# A nanobody against an S26 family signal peptidase

The surface this nanobody covers combines helices and neighbouring loops, mixing nonpolar side chains with glutamates. It belongs to an S26 family signal peptidase from Acetobacteraceae.

Target sequence: MLTGLGLIAVPTVAGWQSRVFWNASASVPLGLYIAAPADDIALGDLVLVRPPETLAAFLGERGYLARGVPLLKHVAALPPQVVCAEGTAIIVDGGSVAHRRATDRLGRALPTWHGCHALEPGEVLLLNGGEPDSLDGRYFGPLPRTSIVARLRPVWITGRGP

Starting nanobody: QVQLQESGGGLVQPGGSLRLSCAASGTSNIGNYMGWYRQAPGKERELVASIIAEGNTNYAESVEGRFTISRDNVKNTLYLQMNSLKPEDTAMYYCRDEFPDSWGQGTQVTVSS

Co-folded model of the target and the binder:
């Protein structure tokens, strides 16, 4: 279990203007990533996210993410796409893209949202949809686009083997 | 322009209660990332309570168990119920909608012994 070491290593190399990251998170392939400007993001991009202060406080209080540690998520929806949360399913333009749990591993309730929302300019939905344990927009809903601080591109990632 | 207006502050004795309200213009504009902040004289503004999405709340350690944040999406209003008030709770209290980033003008809470 080296997830915490990966997060520590990322801040160490961030003295280079946060251009190179080592990711040890289970939600994203392990490896080294390079940060690029976030001026032009597209669906599927991996992005470095600074959560809004209210979300950061929640994540820190729950022990999910230390304050100041960024999130790594994929862009799952952009304006003008319609995002919905129905039961456990998260739906983008009519297609199910993720499922949410009612509780975390300690049995504490996770945030929920409901209904359908056409994303407005300045909104983004961030999901690691193939990862059932990702804490992302399936729970929090859309985030401000300004929460994205960089696009990430892999420089070297570990094999996807067993 | 998003406008937030706080109300419900005032002078109260220690152990008393107050309920702060934050009304936002527009019926659908109260966001998923709302919070109450406070600033005592000479101190930095601090997050006191937050509510994300449809009801997950977080509290500063100094107010947990005494303060309750809530929202009413029909009235487009955020609330802070403050019980068991202490002199150290004296501050200007601000409502914030973090997207788009908007602050209210503040409401003064004074707890005097």
């Amino acid at each position: 279990m080296l997830t915490g070491l990966g997060l520590i290593a990322v801040p160490t190399v961030a003295g280079w203007q946060s251009r190179v990251f080592w990711n040890a998170s289970a939600s994203v392939p392990l490896g080294l990533y390079i940060a690029a400007p976030a001026d032009d993001i597209a669906l599927g991009d991996l992005v470095l996210v600074r959560p809004p202060e209210t979300l950061a406080a929640f994540l820190g209080e729950r022990g999910y993410l230390a304050r100041g540690v960024p999130l790594l998520k994929h862009v799952a929806a952009l304006p003008p796409q319609v995002v919905c949360a129905e039961g456990t399913a998260i739906i983008v333009d009519g297609g199910s893209v993720a499922h949410r749990r009612a509780t975390d591993r300690l049995g504490r309730a996770l945030p929920t949202w409901h209904g359908c929302h056409a994303l407005e300019p300045g909104e983004v939905l961030l999901l690691n949809g193939g990862e059932p344990d990702s804490l992302d927009g399936r729970y929090f809903g859309p985030l401000p686009r300004t929460s994205i601080v960089a696009r990430l591109r892999p420089v070297w990632i570990t094999g996807r083997g067993p | 322009q998003v406008q937030l207006q706080e109300s419900g502050g005032g002078l109260v004795q220690p152990g008393g209660s107050l309920r702060l309200s934050c009304a936002a213009s527009g019926t659908s504009n109260i966001g998923n990332y709302m919070g109450w902040y406070r600033q005592a004289p000479g101190k930095e503004r601090e997050l006191v309570a937050s509510i994300i999405a449809e009801g997950n709340t977080n509290y500063a350690e100094s107010v947990e168990g005494r303060f309750t944040i809530s929202r009413d999406n029909v009235k487009n209003t955020l609330y802070l119920q403050m019980n068991s008030l202490k002199p150290e709770d004296t501050a200007m209290y601000y409502c914030r909608d973090e997207f788009p980033d908007s602050w209210g003008q503040g409401t003064q809470v004074t707890v005097s012994s």

All structures and binding outcomes here are computed, not measured. Numbering runs sequentially along each chain rather than by an antibody scheme. Each swap alters the best binder so far, called the reference.

## 1. N29→Y

Could you tell me whether N29→Y in CDR1 improves affinity?

Prediction: No, affinity is about steady. Asparagine has no lasting contact, and tyrosine only grazes target H117, E123 and P142, apparently too lightly to matter. N29 stays.

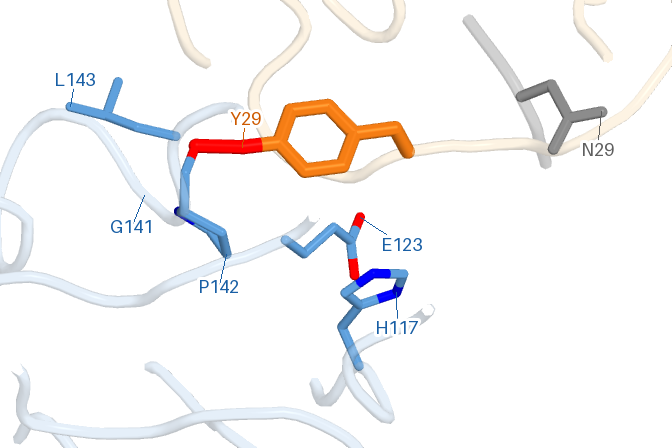
N29→Y near target H117, E123 and P142, with the old binder laid onto the new pose (old side chain gray, new orange, target blue). In every panel, a dashed line is a polar contact in that particular model; the text counts only contacts that most of the models share.

## 2. N56→T

Following N56→T in CDR2, how does the binder compare with the reference?

Prediction: It binds comparably. Both small polar side chains rest against target F58 and P111. N56 stays.

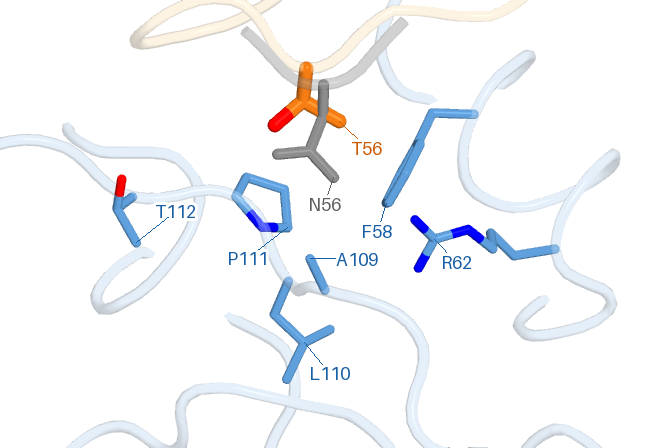
N56→T beside target F58 and P111.

## 3. Y33→F

In what direction, if any, does Y33→F in CDR1 move binding?

Prediction: Sharply upward. Tyrosine lies against target L55 and L143 and hydrogen-bonds to the backbone of F140 and P142. Phenylalanine gives up those bonds, keeps both leucine contacts and packs against target F140.

This largely nonpolar patch probably suits a plain ring because the hydroxyl's bonds do not repay the cost of removing it from water. F33 joins the reference.

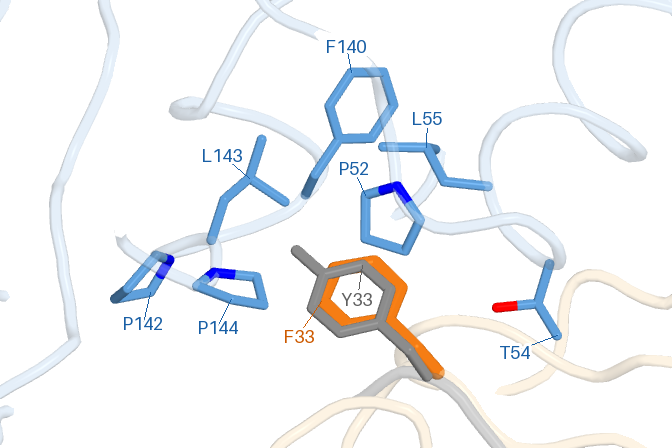
Y33→F among target L55, F140, P142 and L143.

## 4. N32→V

Is binding preserved, improved or reduced following N32→V in CDR1?

Prediction: Greatly reduced. Asparagine only brushes target F140, yet the valine variant cannot be placed reliably on the target. So light a contact does not explain the loss; valine may disturb the loop's shape. N32 stays.

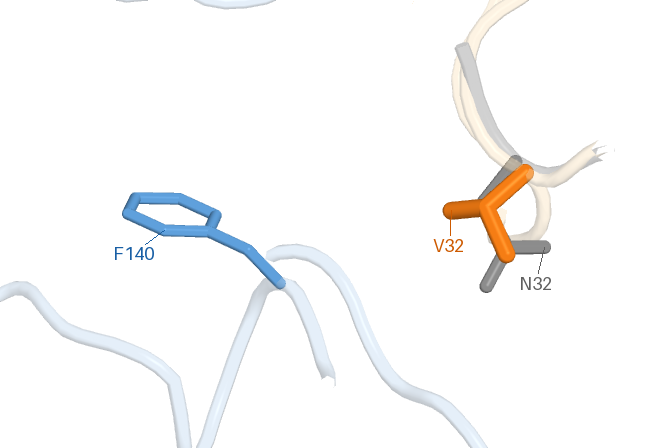
N32→V near target F140, with the variant laid onto the earlier pose.

## 5. S50→F

Does S50→F in CDR2 bring stronger binding than the reference's?

Prediction: No, binding weakens. Serine sits against target T54. Phenylalanine also reaches A57 and F58, while binder E98 gains contact with T54. Despite the added contacts, the ring may be too bulky beside this helix. S50 stays.

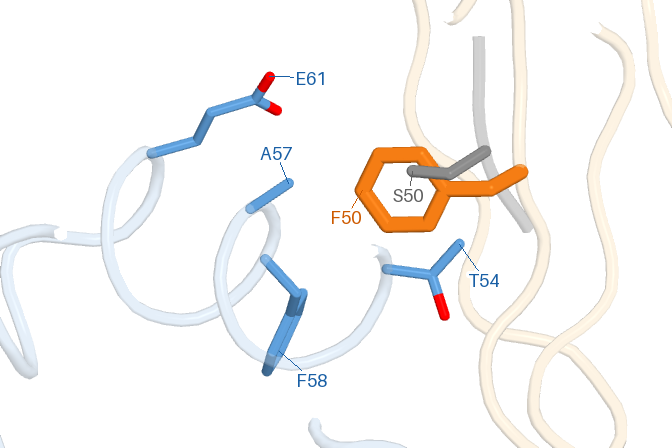
S50→F beside target T54, A57 and F58.

## 6. I52→K

Can you say whether I52→K in CDR2 improves affinity?

Prediction: No, affinity drops steeply. Isoleucine nestles against target T54, L55 and F58, whereas the lysine variant has no dependable pose. A charge is probably costly on this mostly nonpolar helix face. I52 stays.

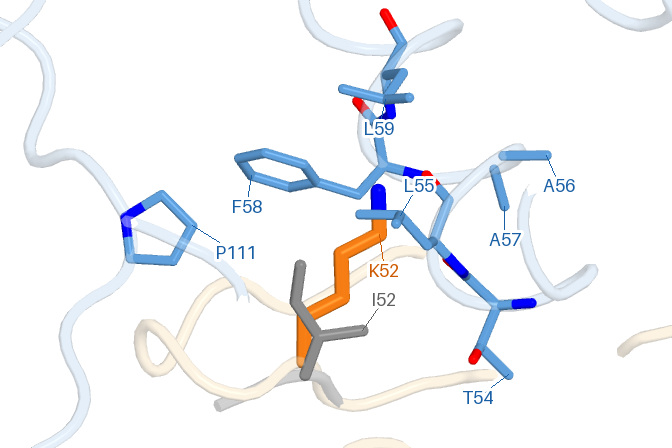
I52→K near target T54, L55 and F58, with the variant laid onto the earlier pose.

## 7. I52→L

Following I52→L, how does binding compare with the reference's?

Prediction: It is far worse. Leucine matches isoleucine in size and nonpolar character, yet the fit against target T54, L55 and F58 gives way to an uncertain pose. This suggests that isoleucine's shape, branched near the backbone, matters too. I52 stays.

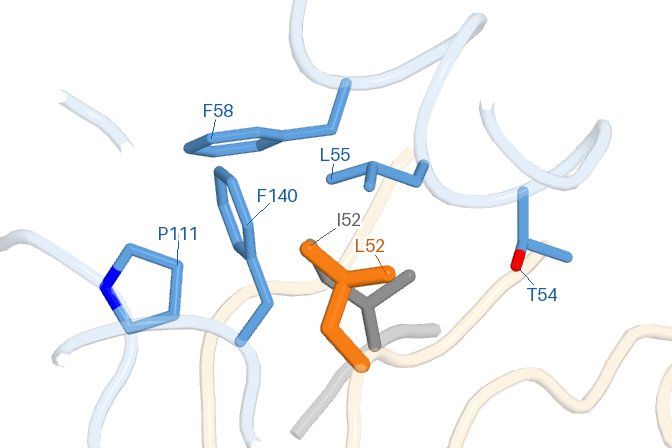
I52→L beside target T54, L55 and F58.

## 8. A53→V

Which way, if any, does A53→V in CDR2 move binding?

Prediction: Upward. Alanine reaches only target P111, while valine also meets W113 and F140. Its added methyl groups plausibly fill spare room beside these aromatic rings. V53 joins F33 in the reference.

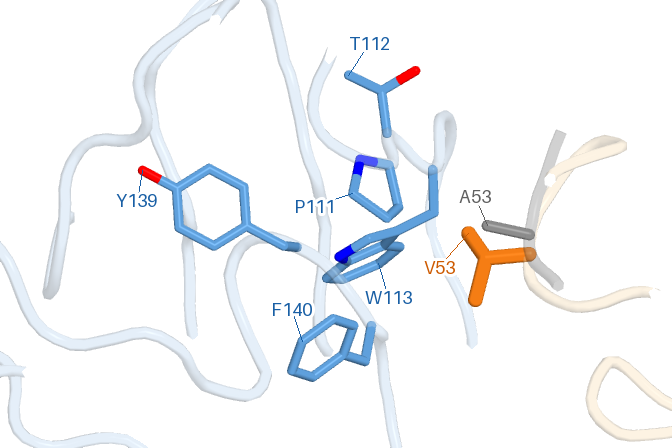
A53→V among target P111, W113 and F140.

## 9. N58→R

Is binding preserved, improved or reduced following N58→R in CDR2?

Prediction: Greatly reduced. Asparagine rests against target E61; arginine adds a salt bridge to it and touches A57. Binder I52 and E54 also gain contacts, but in the framework Y37 loses its hydrogen bond and packing with target E53, and L47 leaves target T54. Those losses may outweigh the bridge. N58 stays.

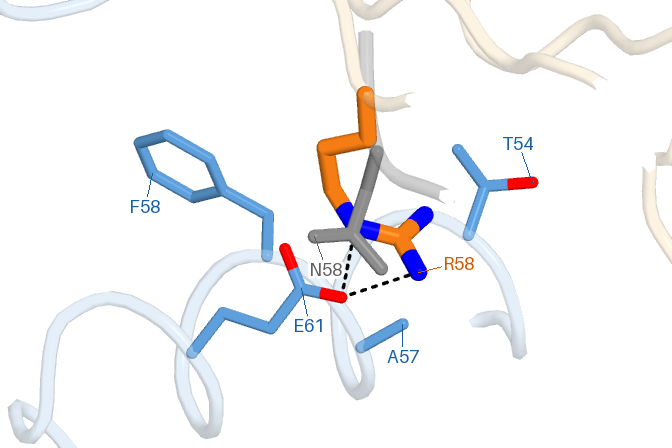
N58→R beside target A57 and E61.

## 10. F99→L

Does F99→L in CDR3 bring about stronger binding?

Prediction: Yes, stronger binding results. Leucine keeps the contacts with target E123, L143 and P144 but drops P142, and binder F33 leaves target P52. Lost contacts do not explain a gain, though the smaller side chain may fit more easily. L99 joins the reference.

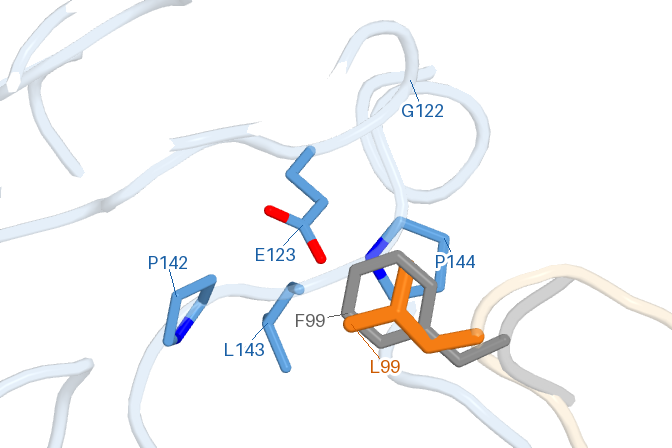
F99→L among target E123, P142, L143 and P144.

## 11. I52→W

Could you tell me whether I52→W improves affinity?

Prediction: No, affinity drops sharply. Tryptophan retains target F58 but loses T54 and L55. Neighbouring contacts rearrange, with binder F33 leaving target F140 and binder V53 leaving target P111. The large ring seems to disrupt a site fitted to isoleucine, which stays.

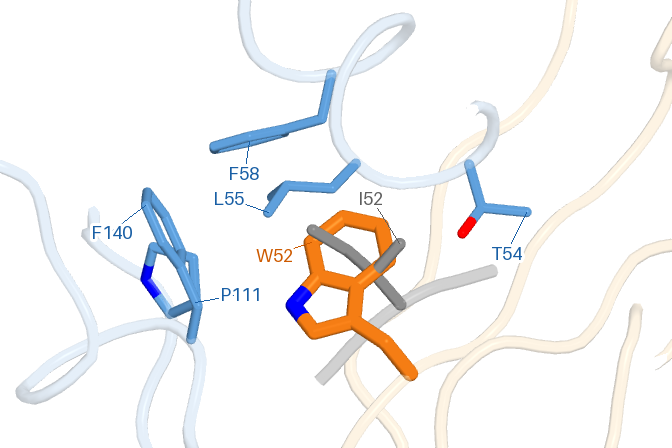
I52→W near target T54, L55 and F58.

## 12. N58→R

Following N58→R, now with L99 in place, how does the binder compare?

Prediction: It binds worse than the reference. Asparagine touches target A57 and E61. Arginine trades A57 for F58 and again forms a salt bridge with E61, but lies near target R62, whose like charge may offset the attraction. N58 stays.

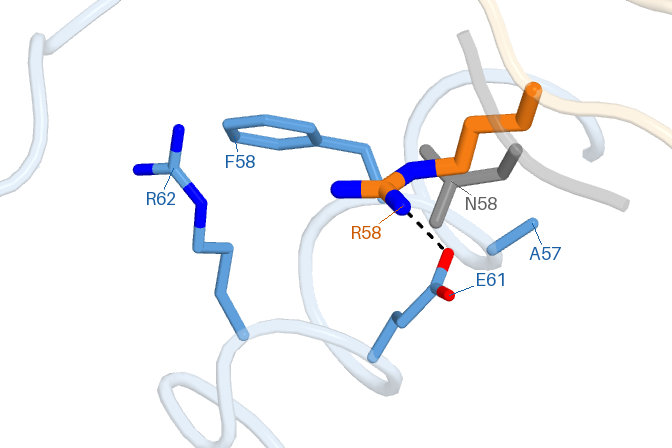
N58→R beside target F58, E61 and R62.

## 13. N29→Y

In what direction, if any, does N29→Y move the current reference's binding?

Prediction: It stays about put. Neither residue holds a contact with the target, so this position appears peripheral. N29 is kept.

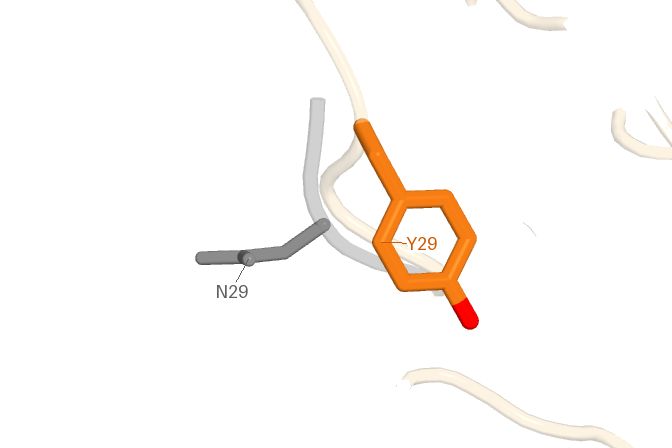
N29→Y, with no target residue close enough to draw.

## 14. E54→D

Is binding preserved, improved or reduced following E54→D in CDR2?

Prediction: Roughly preserved. Glutamate hydrogen-bonds to target T112 and H114. The shorter aspartate keeps the bond and packing with T112 alone, suggesting that the H114 bond adds little. E54 stays.

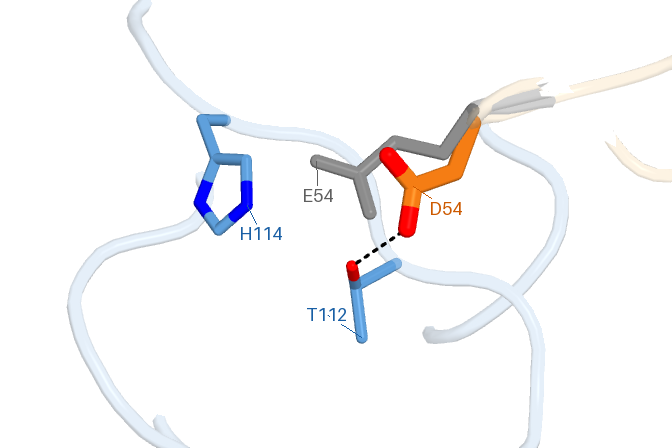
E54→D beside target T112 and H114.

## 15. N56→S

Does N56→S bring about stronger binding?

Prediction: No; binding roughly matches the reference. Serine still touches target F58, while binder E54 shifts from target T112 to W113 and H114. As with threonine, another small polar residue seems sufficient. N56 stays.

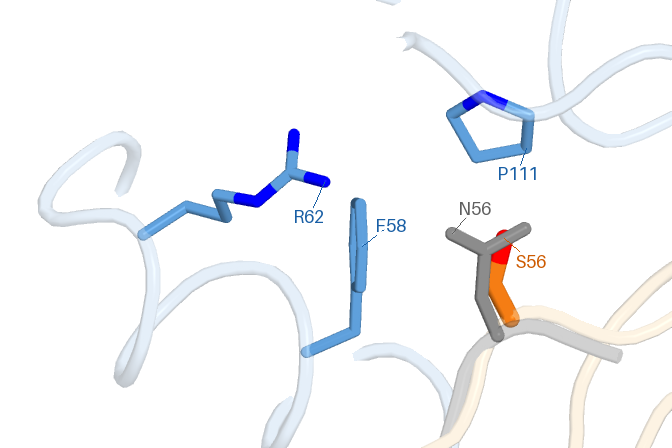
N56→S near target F58, R62 and P111.

## 16. E98→D

Can you say whether E98→D in CDR3 improves affinity?

Prediction: No, affinity falls greatly. Glutamate lies against target P52 and E53, hydrogen-bonding to the backbone of E53 and T54 and to the T54 side chain. Aspartate keeps only the P52 contact and the side-chain bond, and binder R96 loses its salt bridge with target E53.

The charge is unchanged, so glutamate's longer reach to the start of the helix is probably what matters. E98 stays.

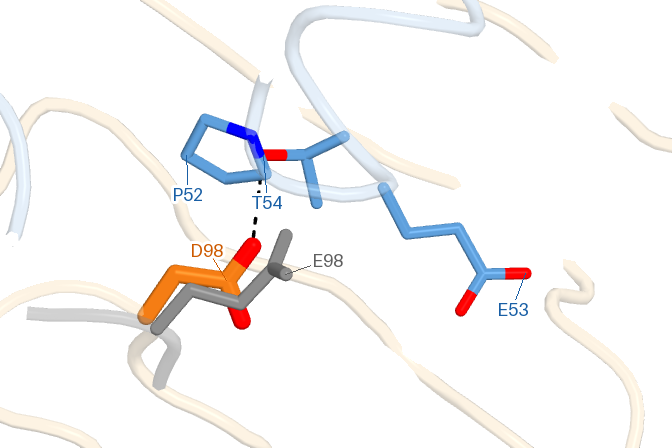
E98→D beside target P52, E53 and T54.

## 17. S50→V

Following S50→V, how does the binder compare with the reference?

Prediction: It binds worse. Valine touches target T54 as serine does, but binder N58 leaves target A57, and binder E54 trades its bond to target T112 for contact with W113. Since phenylalanine also fares worse, this position seems to prefer something small and polar. S50 stays.

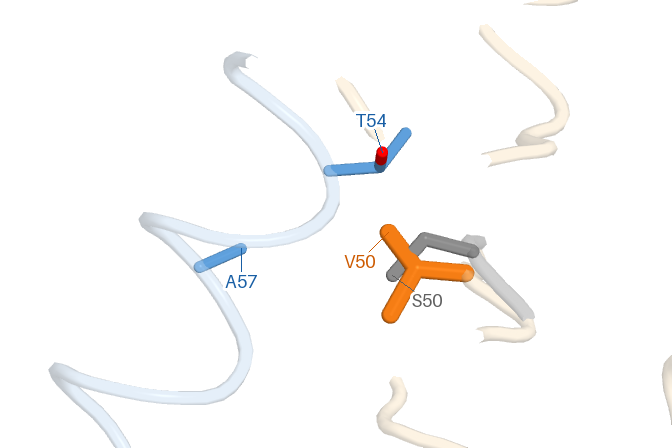
S50→V beside target T54 and A57.

## 18. G35→Q

Which way, if any, does G35→Q in CDR1 move binding?

Prediction: Steeply downward. Glycine hardly meets target T54, whereas glutamine hydrogen-bonds to it. Other contacts appear too, but binder I52 loses its packing with target T54, and binder Y37 with target E53. A side chain here probably pushes the interface out of alignment. G35 stays.

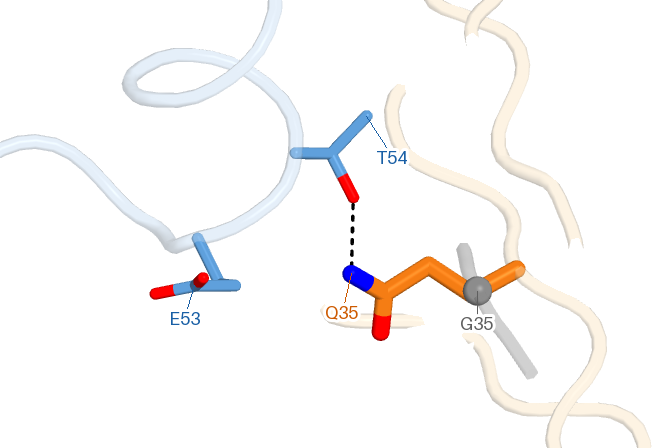
G35→Q beside target E53 and T54.

## What this target wants from a binder

The best design carries Y33→F, A53→V and F99→L. It is predicted to bind far better than the start, with a confidently modelled interface.

Final sequence: QVQLQESGGGLVQPGGSLRLSCAASGTSNIGNFMGWYRQAPGKERELVASIIVEGNTNYAESVEGRFTISRDNVKNTLYLQMNSLKPEDTAMYYCRDELPDSWGQGTQVTVSS

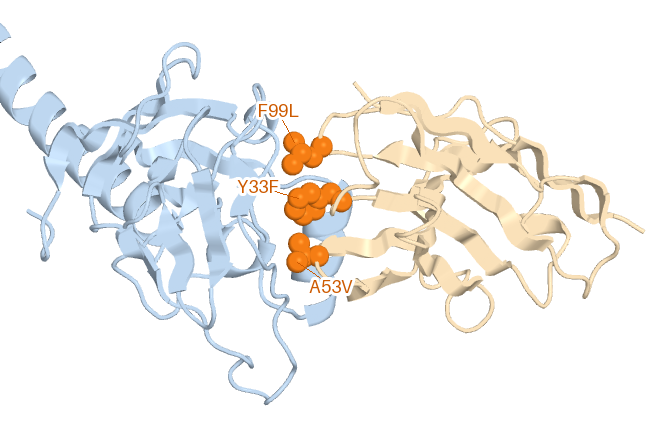
The final complex, target pale blue and binder pale orange, with side chains that differ from the start as orange spheres.

The predictions favor closely fitted nonpolar side chains: phenylalanine at binder position 33 against target L55, F140 and L143; isoleucine at 52 against target T54, L55 and F58; valine at 53 against target P111, W113 and F140; and leucine at 99 against target L143 and P144.

They also favor a polar anchor around target E53 and T54, with binder E98 long enough to reach the backbone and binder Y37 and R96 engaging E53. Binder positions 29, 54 and 56 tolerate the swaps tried.

On the binder, the predictions argue against added bulk at G35 or S50, valine at 32, arginine at 58, shortening E98 and replacing I52. A new hydrogen bond or salt bridge appears to be a poor trade when it unsettles the surrounding fit.